The starting design is a minibinder with an opening loop and two helices, set against a largely helical face of an archaeal transcriptional regulator of the HxlR family.

Target sequence: MKESLIETTYSTEWSGIWQVLGCKWTFHILRFLAVQDAQFNQIQTAIDGLPASTLSTRLKALEEERIVSRTVEDSSPPTVEYSLTEKGTELAAIIEQIEELESRYA

Starting binder: SNLPGGKLTIADLREMVAAFEEIADEIRRQGRPPTEDDKFFFGLLAALKRILRKMEEEDAAANQ

In silico complex, binder last:
């Protein structure tokens, strides 16, 4: 019996990602970070209506799933930047394909 | 995964829909009014199912 692509895609690692994708704010955050790395306030300002507490919770969940990376930049004063990991970049590409397919079959 | 460098396939979408339907079932079992996030999630699931059906129809037509 050959191992199917479906089994690999639906592994334990991927099941957590599907649950994270169930929040509309996740889509907006990933799309923004796919364009540019950003500080917390830049993300919040770019996404209308996103409460700070929600953004904080979402970024923490994305970091725990290794979708987003949080780094402290060597600046004065020090700043914190968020960026997509390779996994996050891959997930953002999936989201883009879903949006393209939705538009195509609308 | 084979997903991000390549295009989403019918098999990929079937797996996503199945996973999302399990999550939707769990949300429904909570017995509370749907939140705005729940409504977004249900809408996304409906869109994925429509996309999957359209792709399956195109694939079937291409194989005739």
């Amino acid at each position: 019996m050959k191992e199917s692509l479906i089994e690999t895609t639906y592994s334990t690692e991927w099941s957590g990602i599907w649950q994270v994708l169930g929040c509309k704010w996740t889509f907006h955050i990933l799309r923004f970070l796919a364009v540019q790395d950003a500080q917390f306030n830049q993300i919040q300002t770019a996404i209308d209506g996103l409460p700070a507490s929600t953004l904080s919770t979402r970024l923490k969940a994305l970091e725990e799933e290794r979708i987003v990376s949080r780094t402290v930049e060597d600046s004065s004063p020090p700043t914190v930047e968020y960026s997509l990991t390779e996994k996050g970049t891959e997930l953002a590409a999936i989201i883009e394909q879903i949006e393209e397919l939705e538009s195509r079959y609308a | 995964s084979n997903l991000p460098g390549g295009k989403l396939t019918i098999a990929d979408l079937r797996e996503m829909v199945a996973a999302f339907e399990e999550i939707a079932d769990e949300i429904r079992r909570q017995g509370r009014p749907p939140t705005e996030d729940d409504k977004f999630f249900f809408g996304l699931l409906a869109a994925l199912k429509r996309i999957l059906r359209k792709m399956e129809e195109e694939d079937a037509a291409a194989n005739q």

The binder's loop lies along target Glu90, Ile94 and Gln97. Its first helix gathers around target Trp18, and its second runs from target Cys23 and Phe27 past Ile98 to Tyr105. Every structure and outcome here comes from computer prediction, not from a laboratory measurement. Each mutant is built from, and compared with, the best design so far, called the incumbent. Edits always refer to binder residues.

## Mutant 1: positions 12 and 19

What happens with Asp12Glu and Ala19Met? In the binder's first helix, Asp12 grazes target Leu5 and Ala19 rests on target Trp18.

The mutant ranks lower and is discarded. It has no reliable pose, so contacts cannot show which longer side chain is responsible.

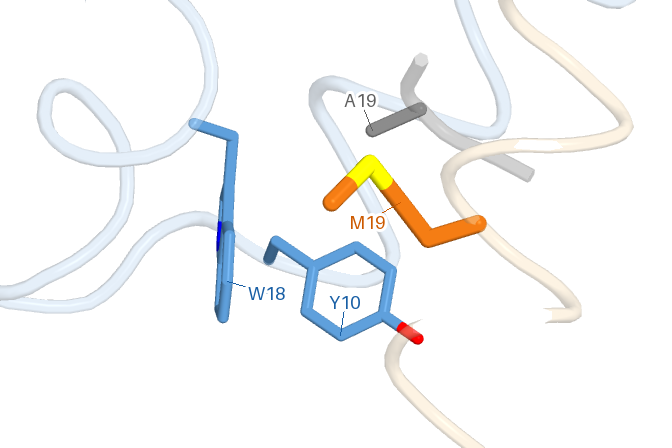
Ala19Met near target Tyr10 and Trp18, with the old side chain gray, the new one orange and target residues blue. Only one of the repeated predictions is pictured each time, with dashes for its possible hydrogen bonds; only those that persist from model to model count as bonds in the text.

## Mutant 2: positions 44 and 48

How do Leu44Phe and Leu48Ala fare together? These second-helix leucines contact target Phe27 and Ile98, respectively.

Predicted affinity is much lower, and the incumbent stays. No dependable pose emerges. Enlarging one hydrophobic side chain while trimming another may spoil the helix's fit, though either edit could be the cause.

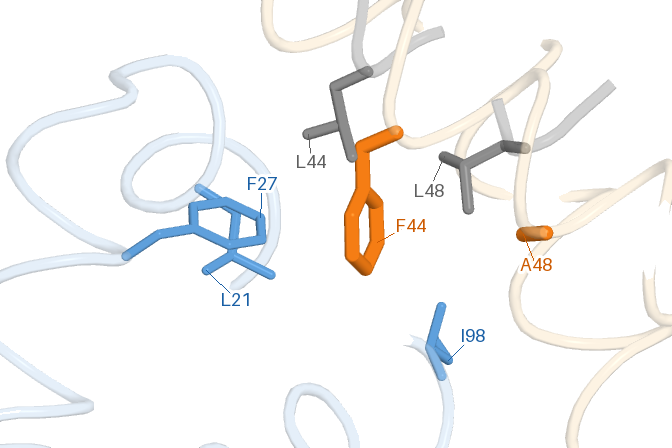
Leu44Phe and Leu48Ala with target Leu21, Phe27 and Ile98.

## Mutant 3: position 8

What does Leu8Tyr do in the loop? Leu8 lies against target Ile94 and Gln97, and hydrogen-bonds to the latter through its backbone.

It underperforms badly in silico and is dropped. The binder cannot be placed with confidence; perhaps a rigid ring is too bulky for the space leucine fills.

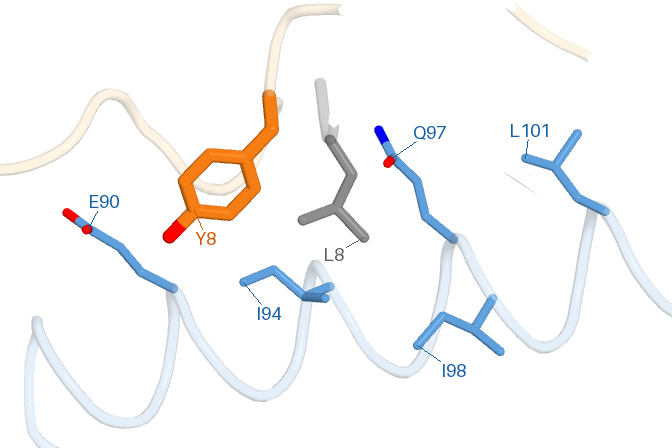
Leu8Tyr with target Ile94, Gln97, Ile98 and Leu101.

## Mutant 4: position 12

What about Asp12Glu by itself? Asp12 makes only glancing contact with target Leu5.

The predicted effect is strongly negative, and the edit is rejected. The pose is again uncertain, and so marginal a contact does not explain the loss. This edit alone could account for mutant 1's result.

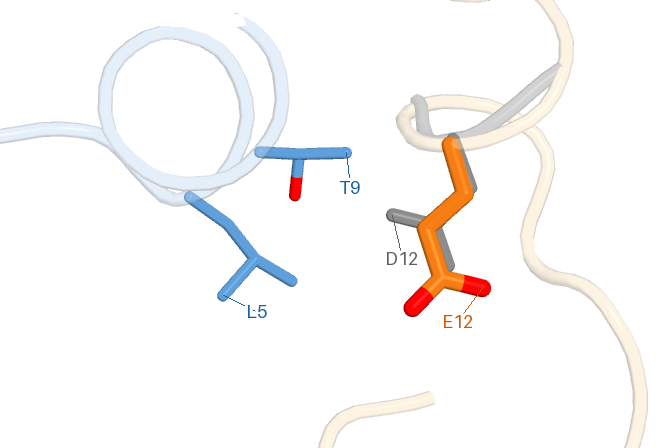
Asp12Glu, laid onto the incumbent's pose, near target Leu5 and Thr9.

## Mutant 5: positions 8 and 23

Where do Leu8Phe and Ile23Gln lead? Leu8 meets target Ile94 and Gln97, while Ile23 lies on target Trp18 and Gln19.

The pair ranks far lower, yields no trustworthy pose and is set aside. This fits the idea that position 8 dislikes rings, although the glutamine may contribute.

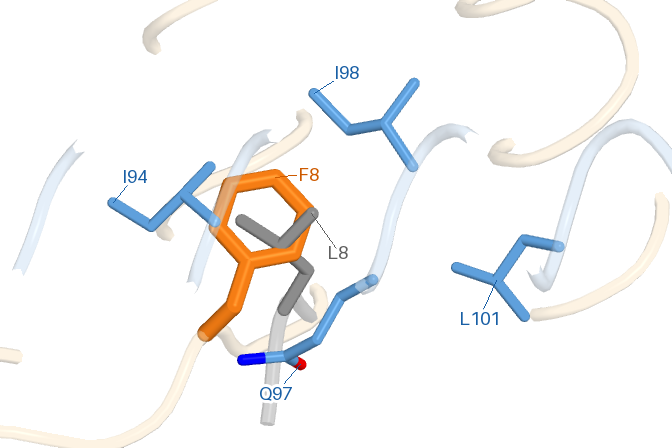
Leu8Phe with target Ile94, Gln97, Ile98 and Leu101.

## Mutant 6: position 2

What follows from Asn2Tyr? Asn2, near the start of the loop, has no lasting contact with the target.

The edit is expected to enhance affinity greatly, and this mutant becomes the incumbent. Tyr2 nestles among target Glu13, Ile17, Glu90, Leu91 and Ile94. The pose shifts, bringing binder Asp12, Met16 and Ala19 onto target Trp14, while binder Leu44 leaves target Phe27. The ring probably anchors the loop by covering a partly hydrophobic patch that asparagine left open.

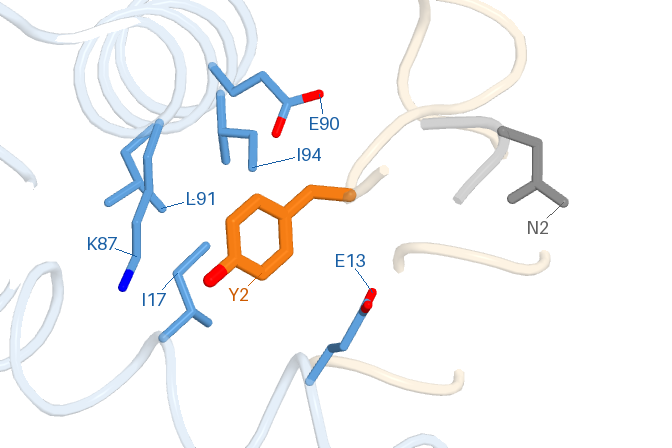
Asn2Tyr, with the old binder laid onto the new pose, among target Glu13, Ile17, Glu90, Leu91 and Ile94.

## Mutant 7: positions 20 and 23

How does the first helix respond to Phe20Gly and Ile23Glu? Both original side chains press on target Trp18.

The mutant outperforms the incumbent in silico and replaces it. Gly20 only brushes target Trp18, and Glu23 target Gln19. However, binder Tyr2 and Glu15 gain contact with target Trp14, and binder Met16 forms a backbone hydrogen bond to target Trp18. Shedding bulk may let the helix settle better, but neither edit is tested alone.

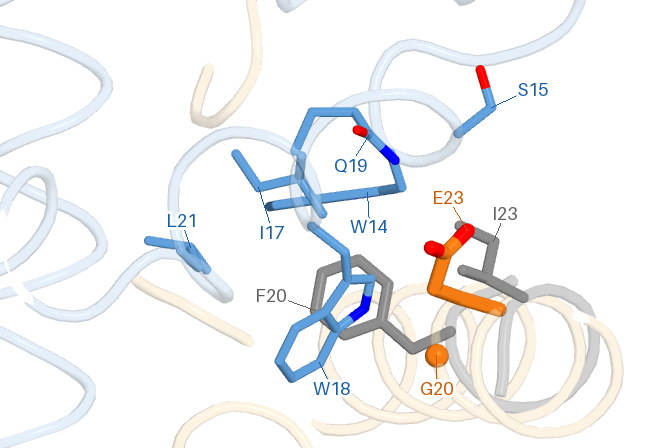
Phe20Gly and Ile23Glu with target Trp14, Trp18 and Gln19.

## Mutant 8: positions 8 and 40

What comes of Leu8Tyr with Phe40Tyr? Leu8 now touches target Trp14 and Gln97, and Phe40 covers target Gly22, Cys23, Lys24 and Phe27.

Predicted affinity is far lower, so neither edit is kept. No convincing pose is found. Leu8Tyr was already costly alone, which leaves the effect of the added hydroxyl at position 40 unknown.

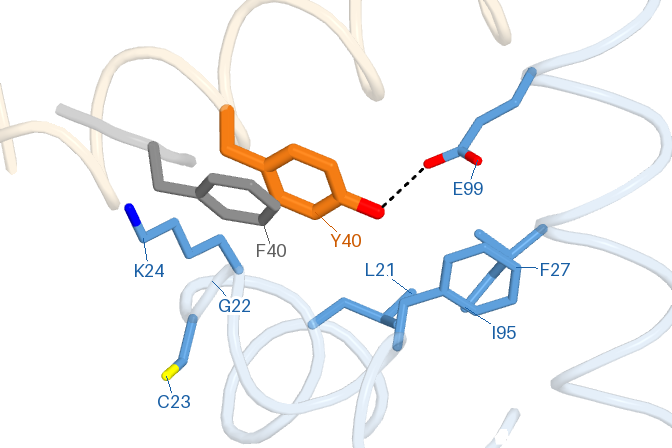
Phe40Tyr with target Gly22, Cys23, Lys24 and Phe27.

## Mutant 9: position 19

What is the effect of Ala19Arg? Ala19 sits at the fringe of target Trp14, Ser15 and Trp18.

It is negative in the prediction, and alanine stays. Arg19 lies against target Trp14 and Ser15, but binder Tyr2 loses target Trp14, Ile17 and Leu91. The long side chain seems to gain local contact by unseating the loop's anchor.

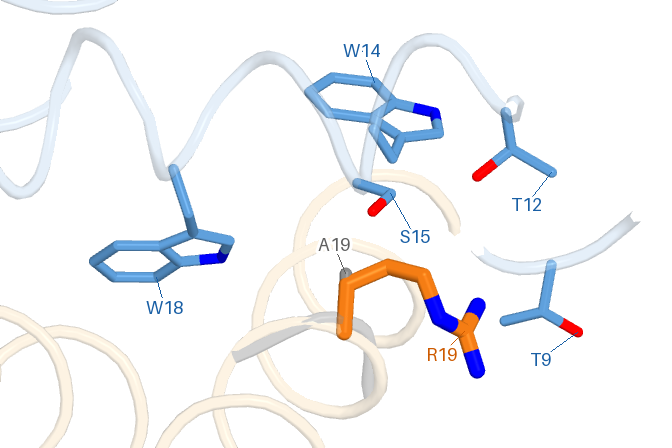
Ala19Arg with target Trp14, Ser15 and Trp18.

## Mutant 10: positions 15 and 23

How do Glu15Tyr and Glu23Val compare? Glu15 rests on target Trp14 and hydrogen-bonds to it, while Glu23 skims target Gln19.

The ranking is essentially unchanged, and the incumbent holds. Tyr15 contacts target Tyr10 and Trp14 without the hydrogen bond, and Val23 grazes target Trp18. New packing may offset the lost bond, or the two edits may cancel.

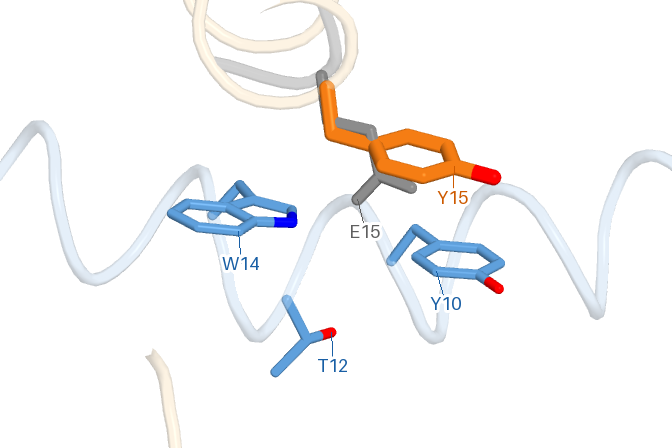
Glu15Tyr with target Tyr10, Thr12 and Trp14.

## Mutant 11: positions 2 and 48

What do Tyr2Asp and Leu48Ala bring? Tyr2 occupies the patch around target Trp14, Ile17, Leu91 and Ile94, and Leu48 spans target Trp18 and Ile98.

They are expected to reduce affinity sharply and are discarded. The pose becomes unreliable. Both edits remove hydrophobic surface, and aspartate would bring a negative charge near target Glu13 and Glu90, so either could be to blame.

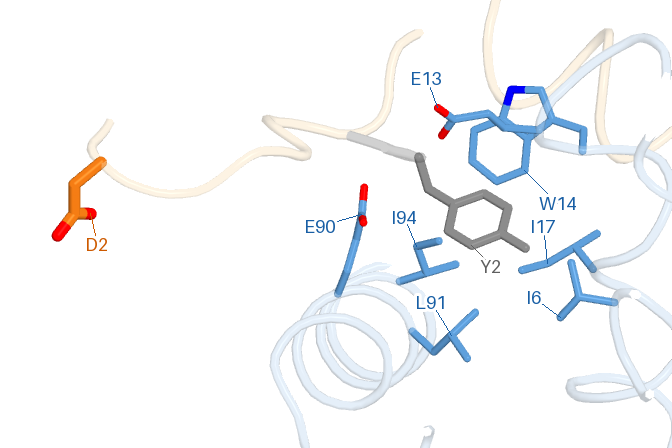
Tyr2Asp, laid onto the incumbent's pose, near target Glu13, Trp14, Ile17, Glu90, Leu91 and Ile94.

## Mutant 12: positions 15 and 47

What changes with Glu15Gln and Ala47Leu? Glu15 packs against and hydrogen-bonds to target Trp14, while Ala47 hardly reaches target Glu102.

The predicted effect is positive, making this the new incumbent. Gln15 keeps both interactions and adds target Thr12. Leu47 lies against target Glu102, and binder Lys7 gains target Gln97. Removing a charge near an acidic target stretch may help, as may leucine's longer reach; the credit cannot be divided.

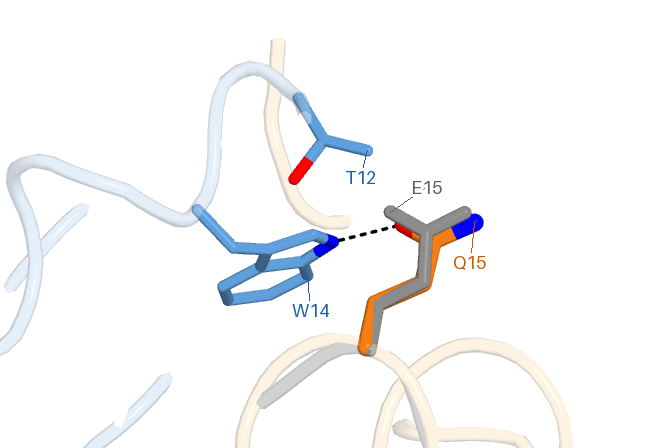
Glu15Gln with target Thr12 and Trp14.

## Mutant 13: positions 45 and 47

How does the second helix take Leu45Arg and Leu47Gln? Leu45 contacts target Trp18, and Leu47 target Glu102.

The mutant ranks lower, so both leucines remain. Gln47 still meets target Glu102, but Arg45 nearly loses target Trp18. In the loop, binder Lys7 leaves target Gln97 and binder Leu8 leaves target Leu101. Weaker hydrophobic cover for the tryptophan is a plausible cause, though not an isolated one.

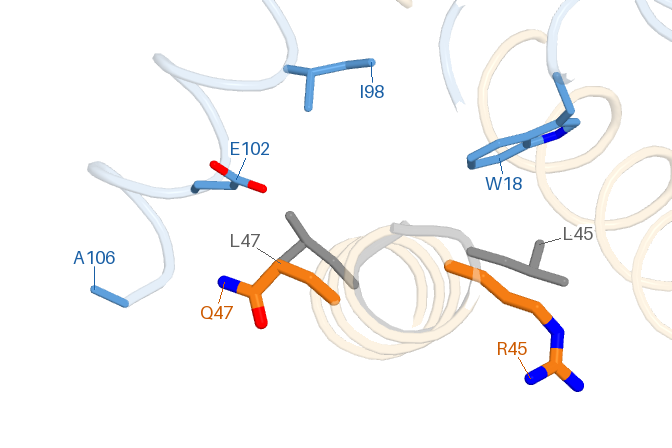
Leu45Arg and Leu47Gln with target Trp18, Ile98 and Glu102.

## Mutant 14: positions 1 and 55

What results from Ser1Thr and Met55Tyr? Ser1 lightly touches target Glu13 and Glu90, and Met55 lies across target Leu101 and Tyr105.

The pair underperforms heavily in silico and is dropped. Thr1 has no stable contact, Tyr55 only brushes target Tyr105, and binder Tyr2 loses target Trp14, Ile17 and Leu91. A stiff ring may fit less well than flexible methionine, or threonine may disturb the neighboring anchor.

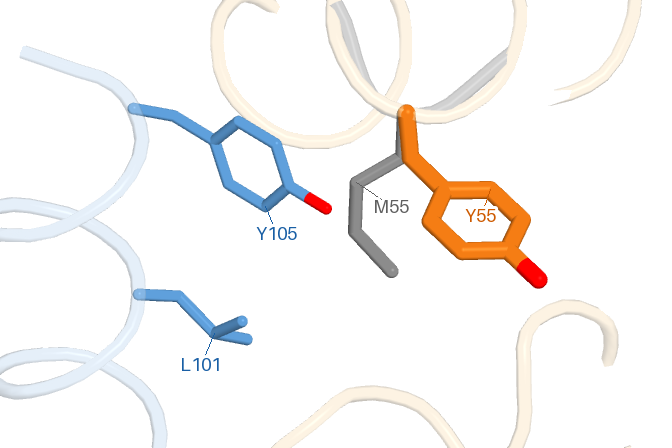
Met55Tyr with target Leu101 and Tyr105.

## Mutant 15: position 58

What does the charge reversal Glu58Lys do? Glu58 rests against target Tyr105 and hydrogen-bonds to it.

Predicted affinity is about the same, and the incumbent is retained. Lys58 scarcely touches target Tyr105, and binder Met55 loses target Leu101, while binder Ala19 gains target Trp14. The hydrogen bond probably matters little at this edge of the interface, where water can compete.

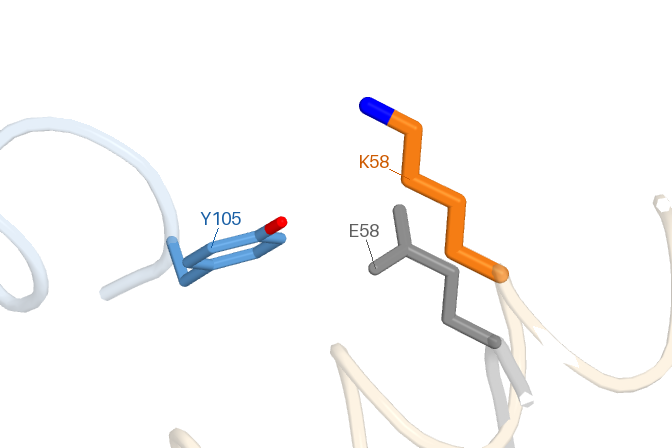
Glu58Lys beside target Tyr105.

## Mutant 16: positions 12 and 40

How do Asp12Tyr and Phe40Asp play out? Asp12 touches target Trp14, and Phe40 covers target Gly22 through Lys24, plus Phe27.

They are expected to reduce affinity and are not kept. Tyr12 stays on target Trp14. Asp40 contacts only target Lys24, hydrogen-bonding to its backbone, and binder Tyr2 slips from target Trp14 and Ile94 toward Lys87 and Glu90. The new bond apparently cannot make up for the lost packing.

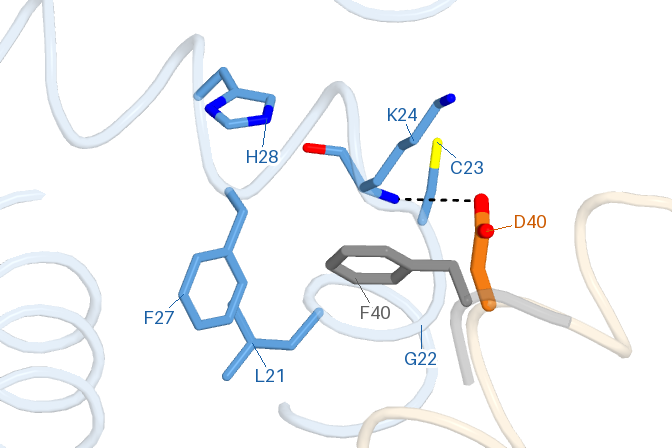
Phe40Asp with target Gly22, Cys23, Lys24 and Phe27.

## Mutant 17: positions 40 and 44

What happens with the smaller hydrophobes of Phe40Leu and Leu44Val? Phe40 spans target Gly22 through Lys24, Leu44 meets target Trp18 and Leu21, and both reach target Phe27.

This mutant ranks far lower and is rejected. The new residues keep those contacts except for target Phe27, and binder Tyr2 loses target Ile17. Hydrophobic character alone seems insufficient without the reach to cover the target's ring.

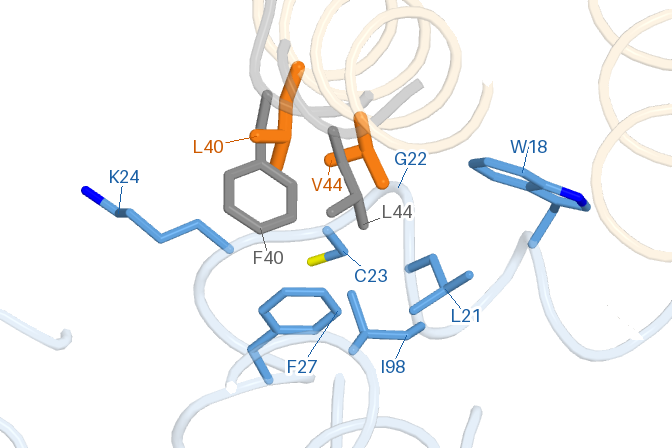
Phe40Leu and Leu44Val with target Trp18, Leu21, Lys24 and Phe27.

## Mutant 18: positions 12 and 19

What do Asp12Leu and Ala19Phe do? Asp12 lies on target Trp14, and Ala19 just reaches target Trp14, Ser15 and Trp18.

Predicted affinity is lower, leaving the incumbent in place. Leu12 adds target Ile94, and Phe19 meets target Tyr10 and Trp14, yet binder Tyr2 loses target Ile17 and Ile94. As with Ala19Arg, extra bulk appears to displace the anchor, though here either edit could do it.

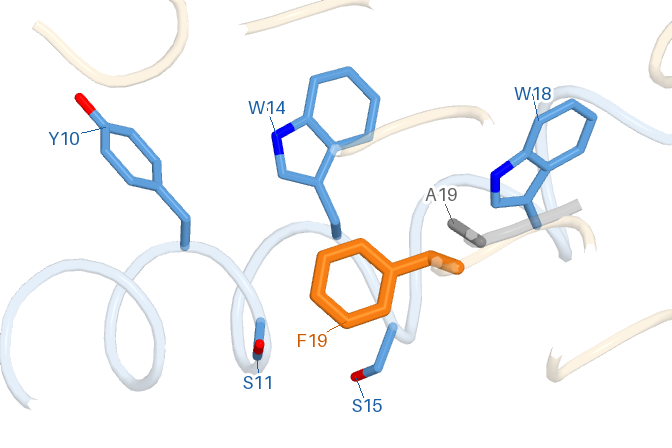
Ala19Phe with target Tyr10, Trp14, Ser15 and Trp18.

## Mutant 19: positions 12 and 40

How do Asp12Arg and Phe40Ile fare? Asp12 contacts target Trp14, and Phe40 sits over target Gly22 through Lys24, and Phe27.

The predicted effect is strongly negative, and both edits are discarded. Arg12 keeps target Trp14 and forms a salt bridge with target Glu13. Ile40 misses target Phe27, however, and binder Leu8 loses target Trp14 and Leu101. These losses likely outweigh the new ion pair.

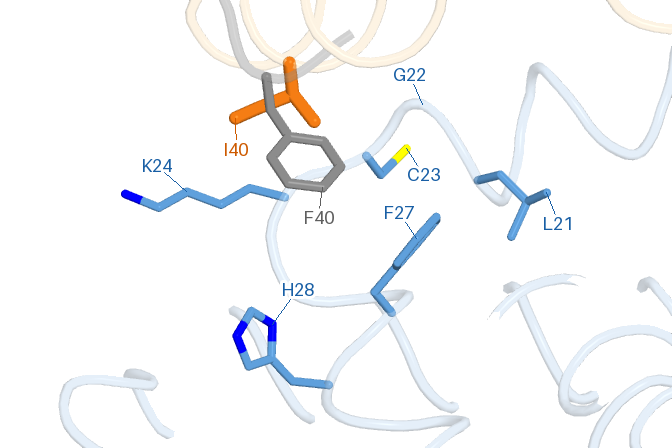
Phe40Ile with target Gly22, Cys23, Lys24 and Phe27.

## What this target wants

The best design is mutant 12, carrying Asn2Tyr, Glu15Gln, Phe20Gly, Ile23Glu and Ala47Leu. It ranks far above the start, and its predicted interface is confident.

Final binder: SYLPGGKLTIADLRQMVAAGEEEADEIRRQGRPPTEDDKFFFGLLALLKRILRKMEEEDAAANQ

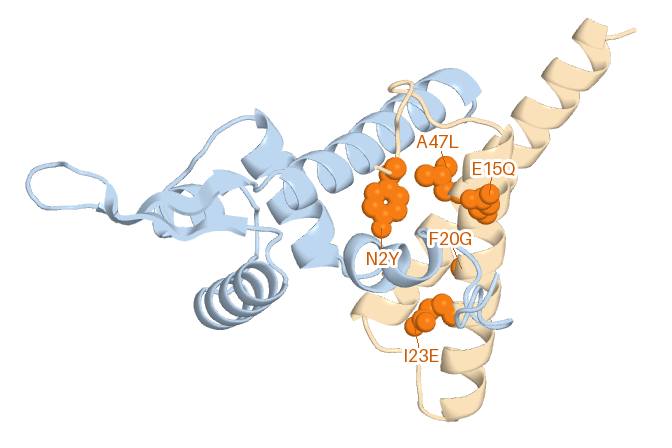
The final complex, with the target pale blue, the binder pale orange and side chains that differ from the start as orange spheres.

In the binder's loop, the predictions favor tyrosine at position 2, filling the patch formed by target Trp14, Ile17, Leu91 and Ile94, and leucine at 8, against target Trp14, Gln97 and Leu101. In the first helix they favor aspartate at 12, glutamine at 15 to hydrogen-bond with target Trp14, and small residues at 19 and 20, with glutamate at 23 beside target Gln19.

Along the second helix, they favor a continuous hydrophobic face: binder Phe40 and Leu44 reaching target Phe27, binder Leu45 and Leu48 on target Trp18, binder Leu47 on target Glu102, and binder Ile51 and Met55 on target Leu101 and Tyr105. Position 58 tolerates either charge. Many of these preferences rest on paired edits, and Ile51 is untested.

The predictions disfavor rings at binder position 8, added bulk at 19, and smaller or charged replacements at 40, 44, 45 and 48. Above all, they disfavor new contacts that come at the cost of unseating binder Tyr2 or uncovering target Phe27.